Mutating an antibody Fv against a bacterial HEAT repeat protein

The target is a bacterial HEAT repeat domain-containing protein, whose residues carry no prefix: MAMNLDLWIERLRHEDAMTCEEAYHGERPTGPDVLPRLIAELHTSPDGFTRGKFIELLGEMGDASVVPVLIRELNHPEHVARQWAVTALEQLGIPEGVAAATRHRALHPEDG

The starting Fv has heavy (H:) and light (L:) chains, each numbered sequentially: VH: EVKLHQSGAELVNPGASVKISCKAPGYTFTDEYIEWVKQRPGHGLEWIGEIYPGNGFTNYNEKFKDKATFTADTSSNTAYMQLSSLTSDDSAVYYCAKDKFLYWGQGTTVTVSS VL: DIELTQSPSSMYASLGERVTITCKASQDVFGILNWFQQKPGKSPKTLIYHASKLHDGVPSRFSGSGSGQDYSLIISSLEFEDMGIYYCLQDVMLPVTFGGGTKLELK

All structures here are computed, and every effect on binding reflects how a prediction model rates the interface, with nothing measured.

Round 1. What happens when H:Asn55→Val and L:Val92→Glu are made together in the starting design?

Result: The variant is predicted to bind far worse. At the start, H:Asn55 in CDR-H2 hydrogen bonds to the backbone of Pro77, while L:Val92 in CDR-L3 grazes Ile39, Val69 and Arg72. The variant cannot be placed reliably on the target. Losing the hydrogen bond and putting a charge beside nonpolar residues could both contribute. The starting design remains the incumbent, the best design so far.

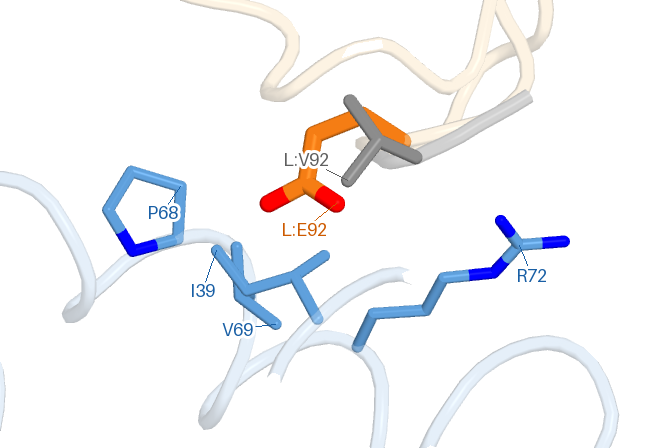
L:Val92→Glu laid onto the earlier pose, with the old side chain gray, the new one orange, and target residues Ile39, Pro68, Val69 and Arg72 blue. Dashes in these pictures mark polar contacts in a single prediction; only those that persist from model to model count as bonds in the text.

Round 2. How does H:Asn55→Val fare when paired with H:Asn59→Arg?

Result: Predicted binding is again far worse, and the pair is dropped. H:Asn59, also in CDR-H2, lies against Asn75 and hydrogen bonds to its backbone, so both mutations remove side chains that hold the same target loop. No dependable pose emerges, and this round alone cannot divide the blame.

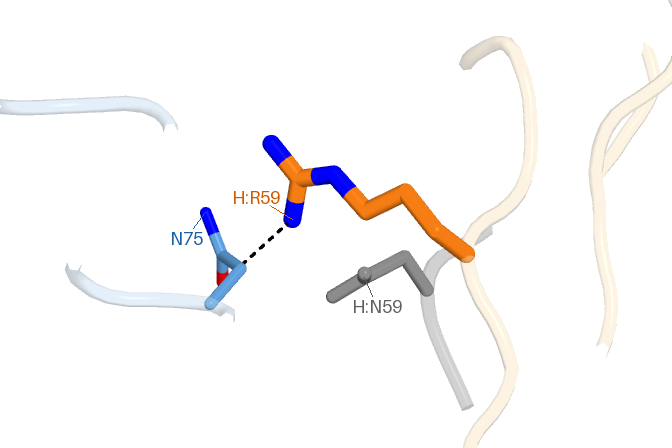
H:Asn59→Arg with target residue Asn75.

Round 3. What does H:Tyr52→Lys do in CDR-H2?

Result: This mutant is predicted to bind far worse and is discarded. The tyrosine rests against Pro77, a favorable kind of pairing between an aromatic ring and proline. With lysine, the model finds no convincing arrangement of the complex. A flexible, charged chain is probably a poor cover for the nonpolar proline ring.

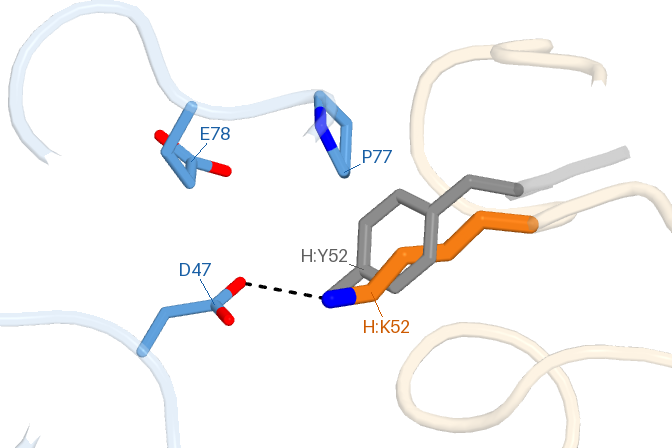
H:Tyr52→Lys with target residues Asp47, Pro77 and Glu78.

Round 4. What is the effect of H:Asn55→Val by itself?

Result: The design is predicted to bind worse, so the incumbent stays. Valine cannot make the side-chain hydrogen bond to the Pro77 backbone and only brushes that residue. H:Asn59 also loses its bond to the Asn75 backbone, and L:Leu94 its contact with Asn75. The drop is smaller than in rounds 1 and 2, which suggests that L:Val92→Glu and H:Asn59→Arg each add harm there.

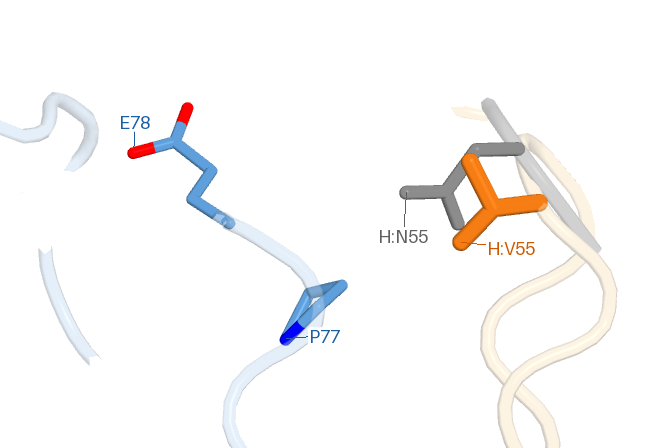
H:Asn55→Val with target residues Pro77 and Glu78.

Round 5. How does the design respond to H:Phe57→Tyr together with L:Met93→Ile?

Result: It is predicted to bind better, and both mutations enter the incumbent. In CDR-H2, the tyrosine keeps phenylalanine's contacts with Asn75, His76 and Pro77 but not the one with Arg82. In CDR-L3, isoleucine sits against Pro68 as methionine does. A hydroxyl may suit the partly polar loop, and a stiffer side chain may cost less to hold against Pro68. The contacts do not explain the gain, however, and neither mutation can be credited alone.

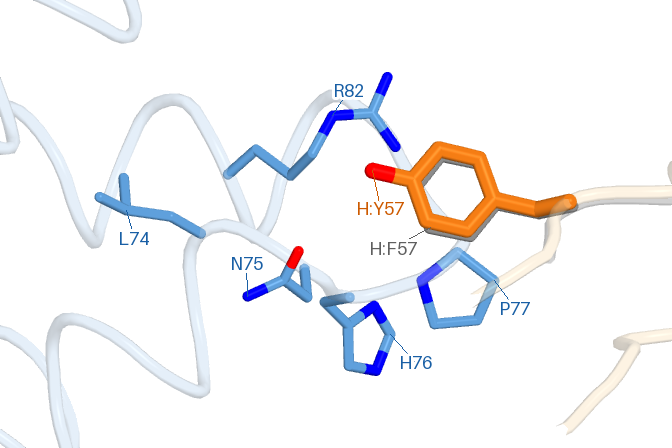
H:Phe57→Tyr with target residues Leu74, Asn75, His76, Pro77 and Arg82.

Round 6. What follows from L:Val92→Leu?

Result: Predicted binding is about the same, and valine is retained. In the incumbent, the backbone of L:Val92 hydrogen bonds to Arg72. Leucine instead settles against Ile39 and Val69, while neighboring L:Asp91 loses its backbone hydrogen bond to His43 and its salt bridge with Arg72. The added nonpolar contact and the lost polar bonds seem to cancel.

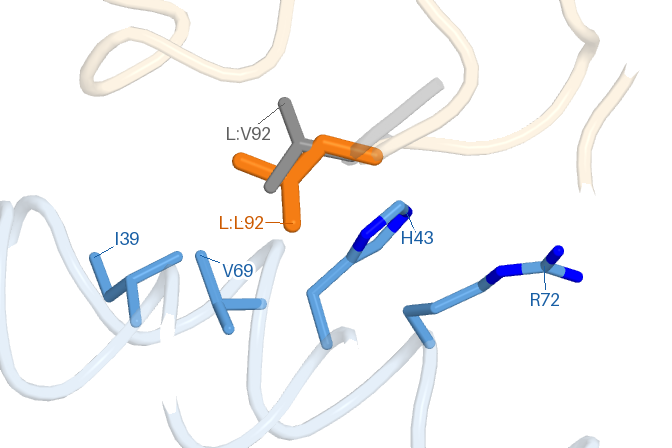
L:Val92→Leu with target residues Ile39, His43, Val69 and Arg72.

Round 7. How does L:Phe30→Gln in CDR-L1 affect the design?

Result: The model predicts far worse binding, so phenylalanine stays. Its ring covers Leu35, Ile39, Ser65 and Val69, a mostly hydrophobic patch on the target's helices. The glutamine variant has no trustworthy pose, presumably because a polar amide cannot replace that broad nonpolar surface.

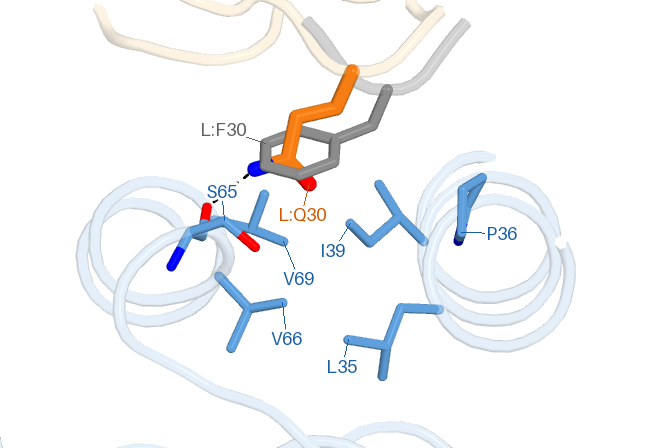
L:Phe30→Gln with target residues including Leu35, Ile39, Ser65 and Val69.

Round 8. What about L:Ile32→Ser in the same loop?

Result: This variant, too, is predicted to bind far worse and is set aside. L:Ile32 presses against Ala40 and His43 on a target helix. With serine, the placement of the Fv is too uncertain to read contacts from. Such a small, polar side chain likely leaves that helix face poorly covered.

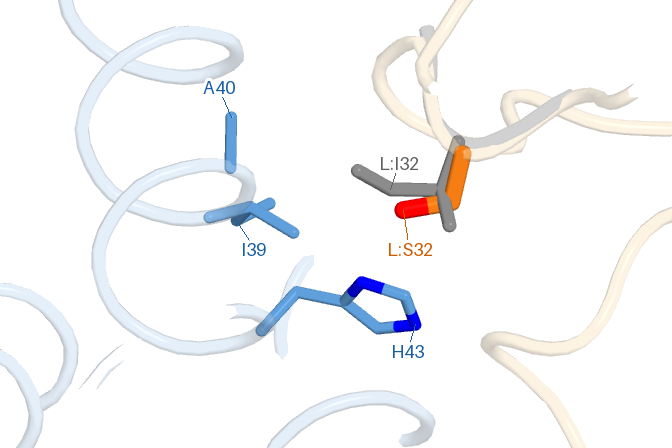
L:Ile32→Ser laid onto the earlier pose, with target residues Ile39, Ala40 and His43.

Round 9. How does H:Asn55→Phe compare with the incumbent?

Result: The two are predicted to bind about equally, so asparagine remains. Phenylalanine gives up the hydrogen bond to the Pro77 backbone and lies across Pro77 and Glu78, while H:Asn59 loses its packing against Asn75. A large ring apparently makes enough contact to repay the missing bond, which the short valine of round 4 does not.

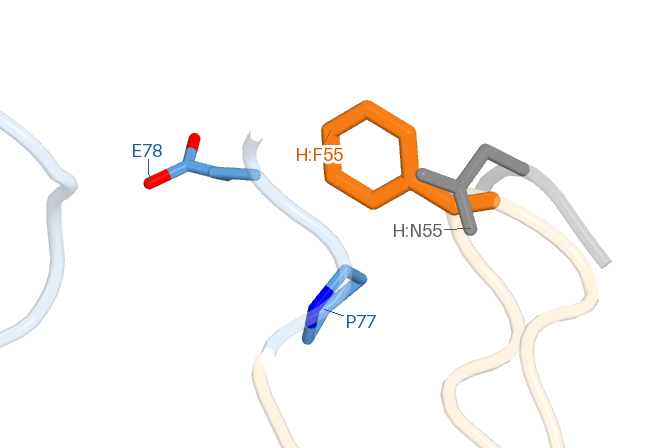
H:Asn55→Phe with target residues Pro77 and Glu78.

Round 10. What comes of H:Tyr52→Arg?

Result: Binding is predicted to be worse, and the incumbent holds. Arginine trades the tyrosine's contact with Pro77 for a salt bridge with Asp47, and H:Asn59 no longer nestles against Asn75. The bridge may explain why arginine costs less than lysine, but it does not appear to make up for uncovering the proline.

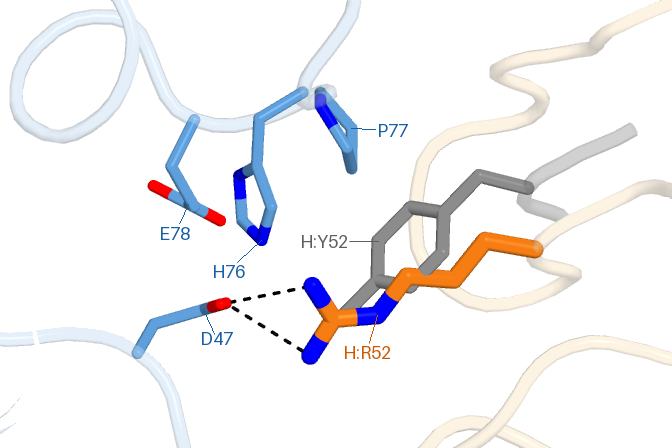
H:Tyr52→Arg with target residues Asp47, His76, Pro77 and Glu78.

Round 11. What happens with H:Tyr33→Phe in CDR-H1?

Result: The mutant is predicted to bind better and becomes the incumbent. Tyrosine touches Pro77 and hydrogen bonds to the Asn75 backbone, whereas phenylalanine keeps only the proline contact. A lost bond does not itself explain a gain. One possibility is that the hydroxyl costs more to strip of water and accommodate than its bond returns.

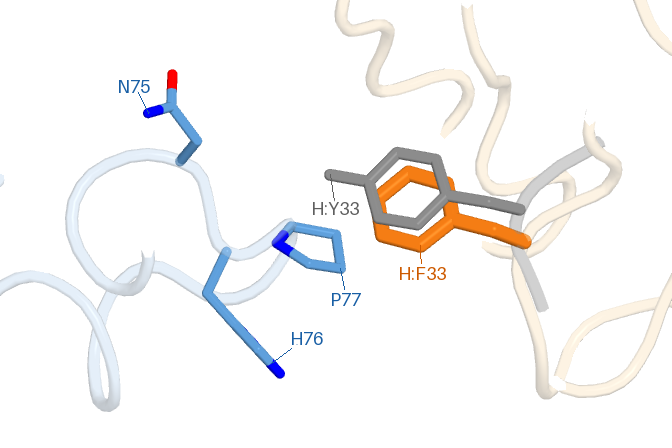
H:Tyr33→Phe with target residues Asn75, His76 and Pro77.

Round 12. Where does H:Tyr52→Asp leave the design?

Result: It is predicted to bind worse, and tyrosine is kept. Aspartate still touches Pro77, but H:Asn55 and H:Asn59 lose their hydrogen bonds to the backbones of Pro77 and Asn75. A new bond from H:Tyr57 to the Asn75 backbone evidently does not compensate. Taken with lysine and arginine, this suggests that neither charge suits the position.

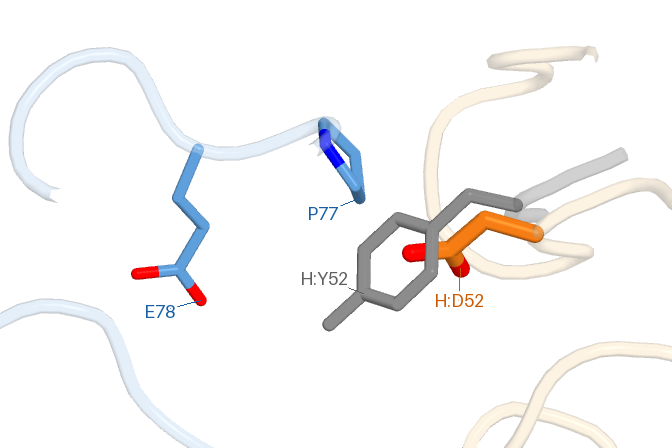
H:Tyr52→Asp with target residues Pro77 and Glu78.

Round 13. What is the outcome of H:Lys100→Arg in CDR-H3?

Result: Worse binding is predicted, so the mutation is not carried forward. Lysine leans on His43 and hydrogen bonds to its backbone. Arginine keeps the contact, loses the bond and brings its positive charge close to the target's Arg51 and Arg72. His43 also loses its packing with L:His50 and a hydrogen bond with L:Asp91. Charge repulsion and a bulkier tip probably disturb the network around this histidine.

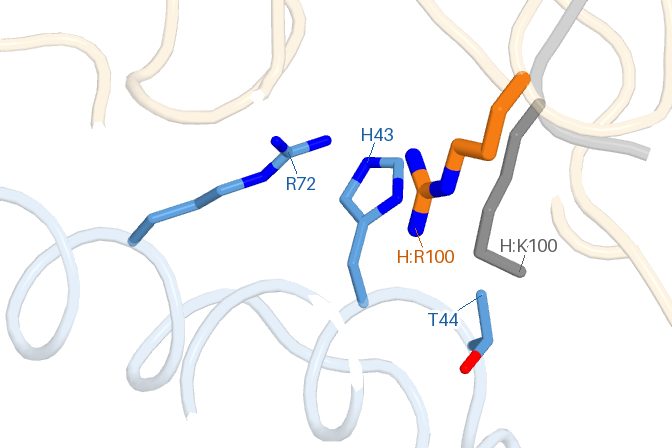
H:Lys100→Arg with target residues His43, Thr44 and Arg72.

Round 14. How does L:Val92→Pro fare?

Result: The variant is predicted to bind far worse, leaving the incumbent in place. Valine's backbone hydrogen bonds to Arg72, and the proline variant yields no reliable complex for comparison. Proline restricts backbone geometry and lacks an amide hydrogen, so it may reshape the stretch of CDR-L3 that meets His43 and Arg72.

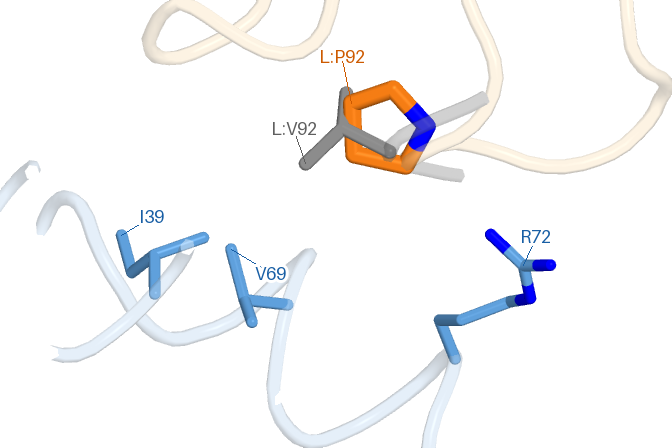
L:Val92→Pro laid onto the earlier pose, with target residues Ile39, Val69 and Arg72.

Round 15. What does L:Leu94→Ser do in CDR-L3?

Result: This design is predicted to bind better and takes over as the incumbent. Leucine lies against Arg72 and Asn75. Serine gives up Asn75 but stays against Arg72 and adds a hydrogen bond to it. Elsewhere, H:Tyr57 gains contact with Arg82, and L:Val92 with Val69. A small hydroxyl side chain plausibly suits this polar spot better than leucine and lets nearby residues settle closer.

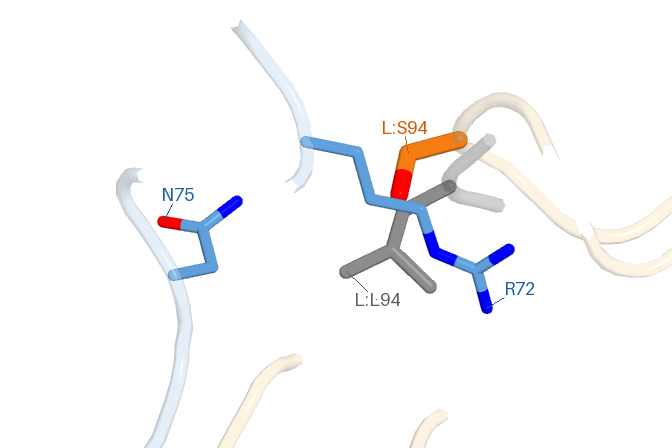
L:Leu94→Ser with target residues Arg72 and Asn75.

Round 16. What is the combined effect of H:Asn55→Ile and L:Val92→Ile?

Result: The double mutant is predicted to bind worse, and neither mutation is kept. The Fv adopts a different pose. H:Ile55 meets Glu96, Ala99, Ala100 and Arg103 in place of asparagine's bond to Pro77, and L:Ile92 touches Ile39 and Ala40 in place of Val69. These contacts belong to a shifted interface, so they say little about fit at the original site, and the two effects cannot be separated.

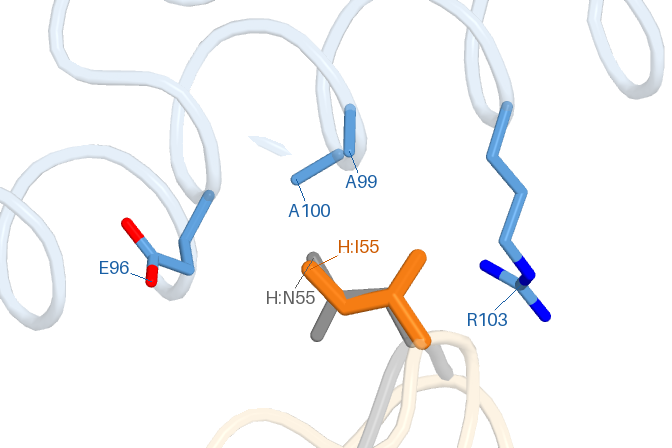
H:Asn55→Ile with the old binder laid onto the new pose, alongside target residues Glu96, Ala99, Ala100 and Arg103.

Round 17. How does the design respond to H:Tyr52→Met?

Result: Predicted binding is essentially unchanged, and the incumbent keeps its tyrosine. Methionine also rests on Pro77. H:Asn55 and H:Lys100 lose their hydrogen bonds to the target backbone and H:Tyr57 loses Arg82, with little apparent cost. Set against the charged replacements, this suggests that a sizeable, uncharged side chain matters more here than an aromatic ring as such.

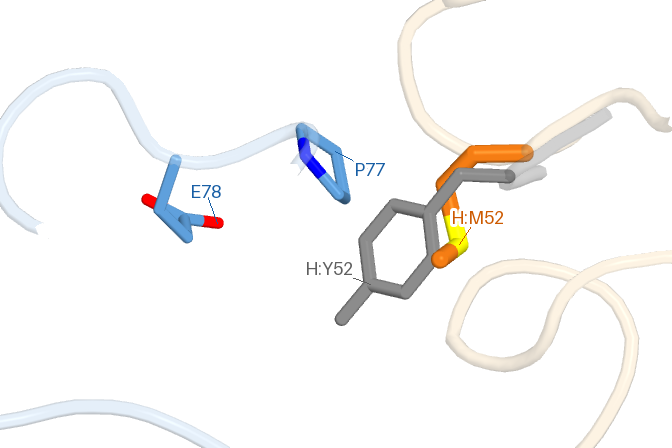
H:Tyr52→Met with target residues Pro77 and Glu78.

Round 18. What follows from L:Val92→Arg?

Result: The mutant is predicted to bind far worse and is dropped. Valine sits against Val69 in the incumbent, while the arginine variant cannot be positioned with any certainty. A long, positive side chain is likely a poor match for a hydrophobic spot bordered by Arg72.

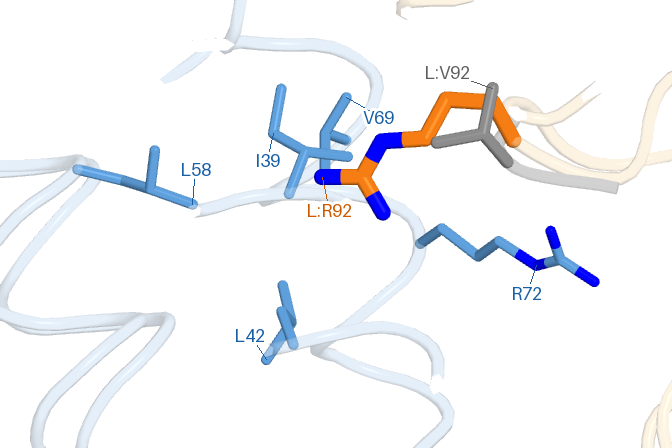
L:Val92→Arg laid onto the earlier pose, with target residues Ile39, Leu42, Leu58, Val69 and Arg72.

The best design overall is the incumbent from round 15, carrying H:Tyr33→Phe, H:Phe57→Tyr, L:Met93→Ile and L:Leu94→Ser. It is predicted to bind far better than the starting design, and its interface is modelled with confidence.

Its sequence is: VH: EVKLHQSGAELVNPGASVKISCKAPGYTFTDEFIEWVKQRPGHGLEWIGEIYPGNGYTNYNEKFKDKATFTADTSSNTAYMQLSSLTSDDSAVYYCAKDKFLYWGQGTTVTVSS VL: DIELTQSPSSMYASLGERVTITCKASQDVFGILNWFQQKPGKSPKTLIYHASKLHDGVPSRFSGSGSGQDYSLIISSLEFEDMGIYYCLQDVISPVTFGGGTKLELK

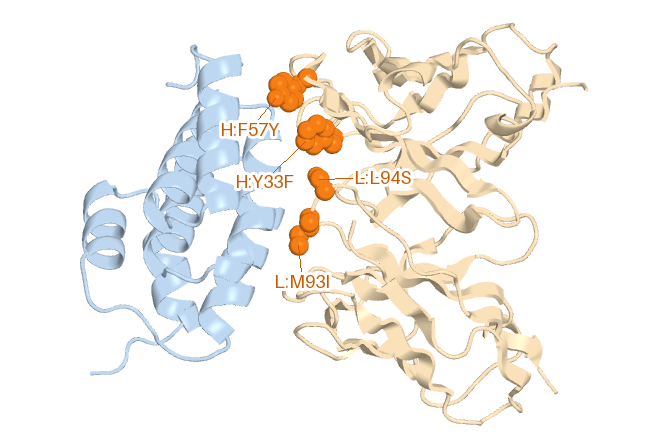
The whole final complex, with the target pale blue, the binder pale orange and the side chains that differ from the start as orange spheres.

For this target, the predictions favor a binder that holds both the loop from His76 to Glu78 and the neighboring helices. Around Pro77 they favor sizeable, uncharged side chains: H:Phe33, H:Tyr57 and H:Tyr52, with methionine about as good at the last. H:Asn55 and H:Asn59 supply hydrogen bonds to the target backbone, although phenylalanine can stand in for H:Asn55.

On the helices, they favor hydrophobic cover from L:Phe30 and L:Ile32 across Ile39, Ala40 and Val69, with valine or leucine at L:92. L:Ile93 covers Pro68, though its benefit is seen only together with H:Tyr57. His43 and Arg72 take polar partners: H:Lys100 and the small L:Ser94, alongside L:His50 and L:Asp91, which are never themselves varied.

The predictions argue against a charge at H:52 or L:92, proline at L:92, polar replacements for L:Phe30 or L:Ile32, valine at H:55, and arginine at H:100 and probably H:59. They favor keeping the nonpolar patches covered and making modest changes around them, judging each hydrogen bond or salt bridge by what happens to the rest of the interface.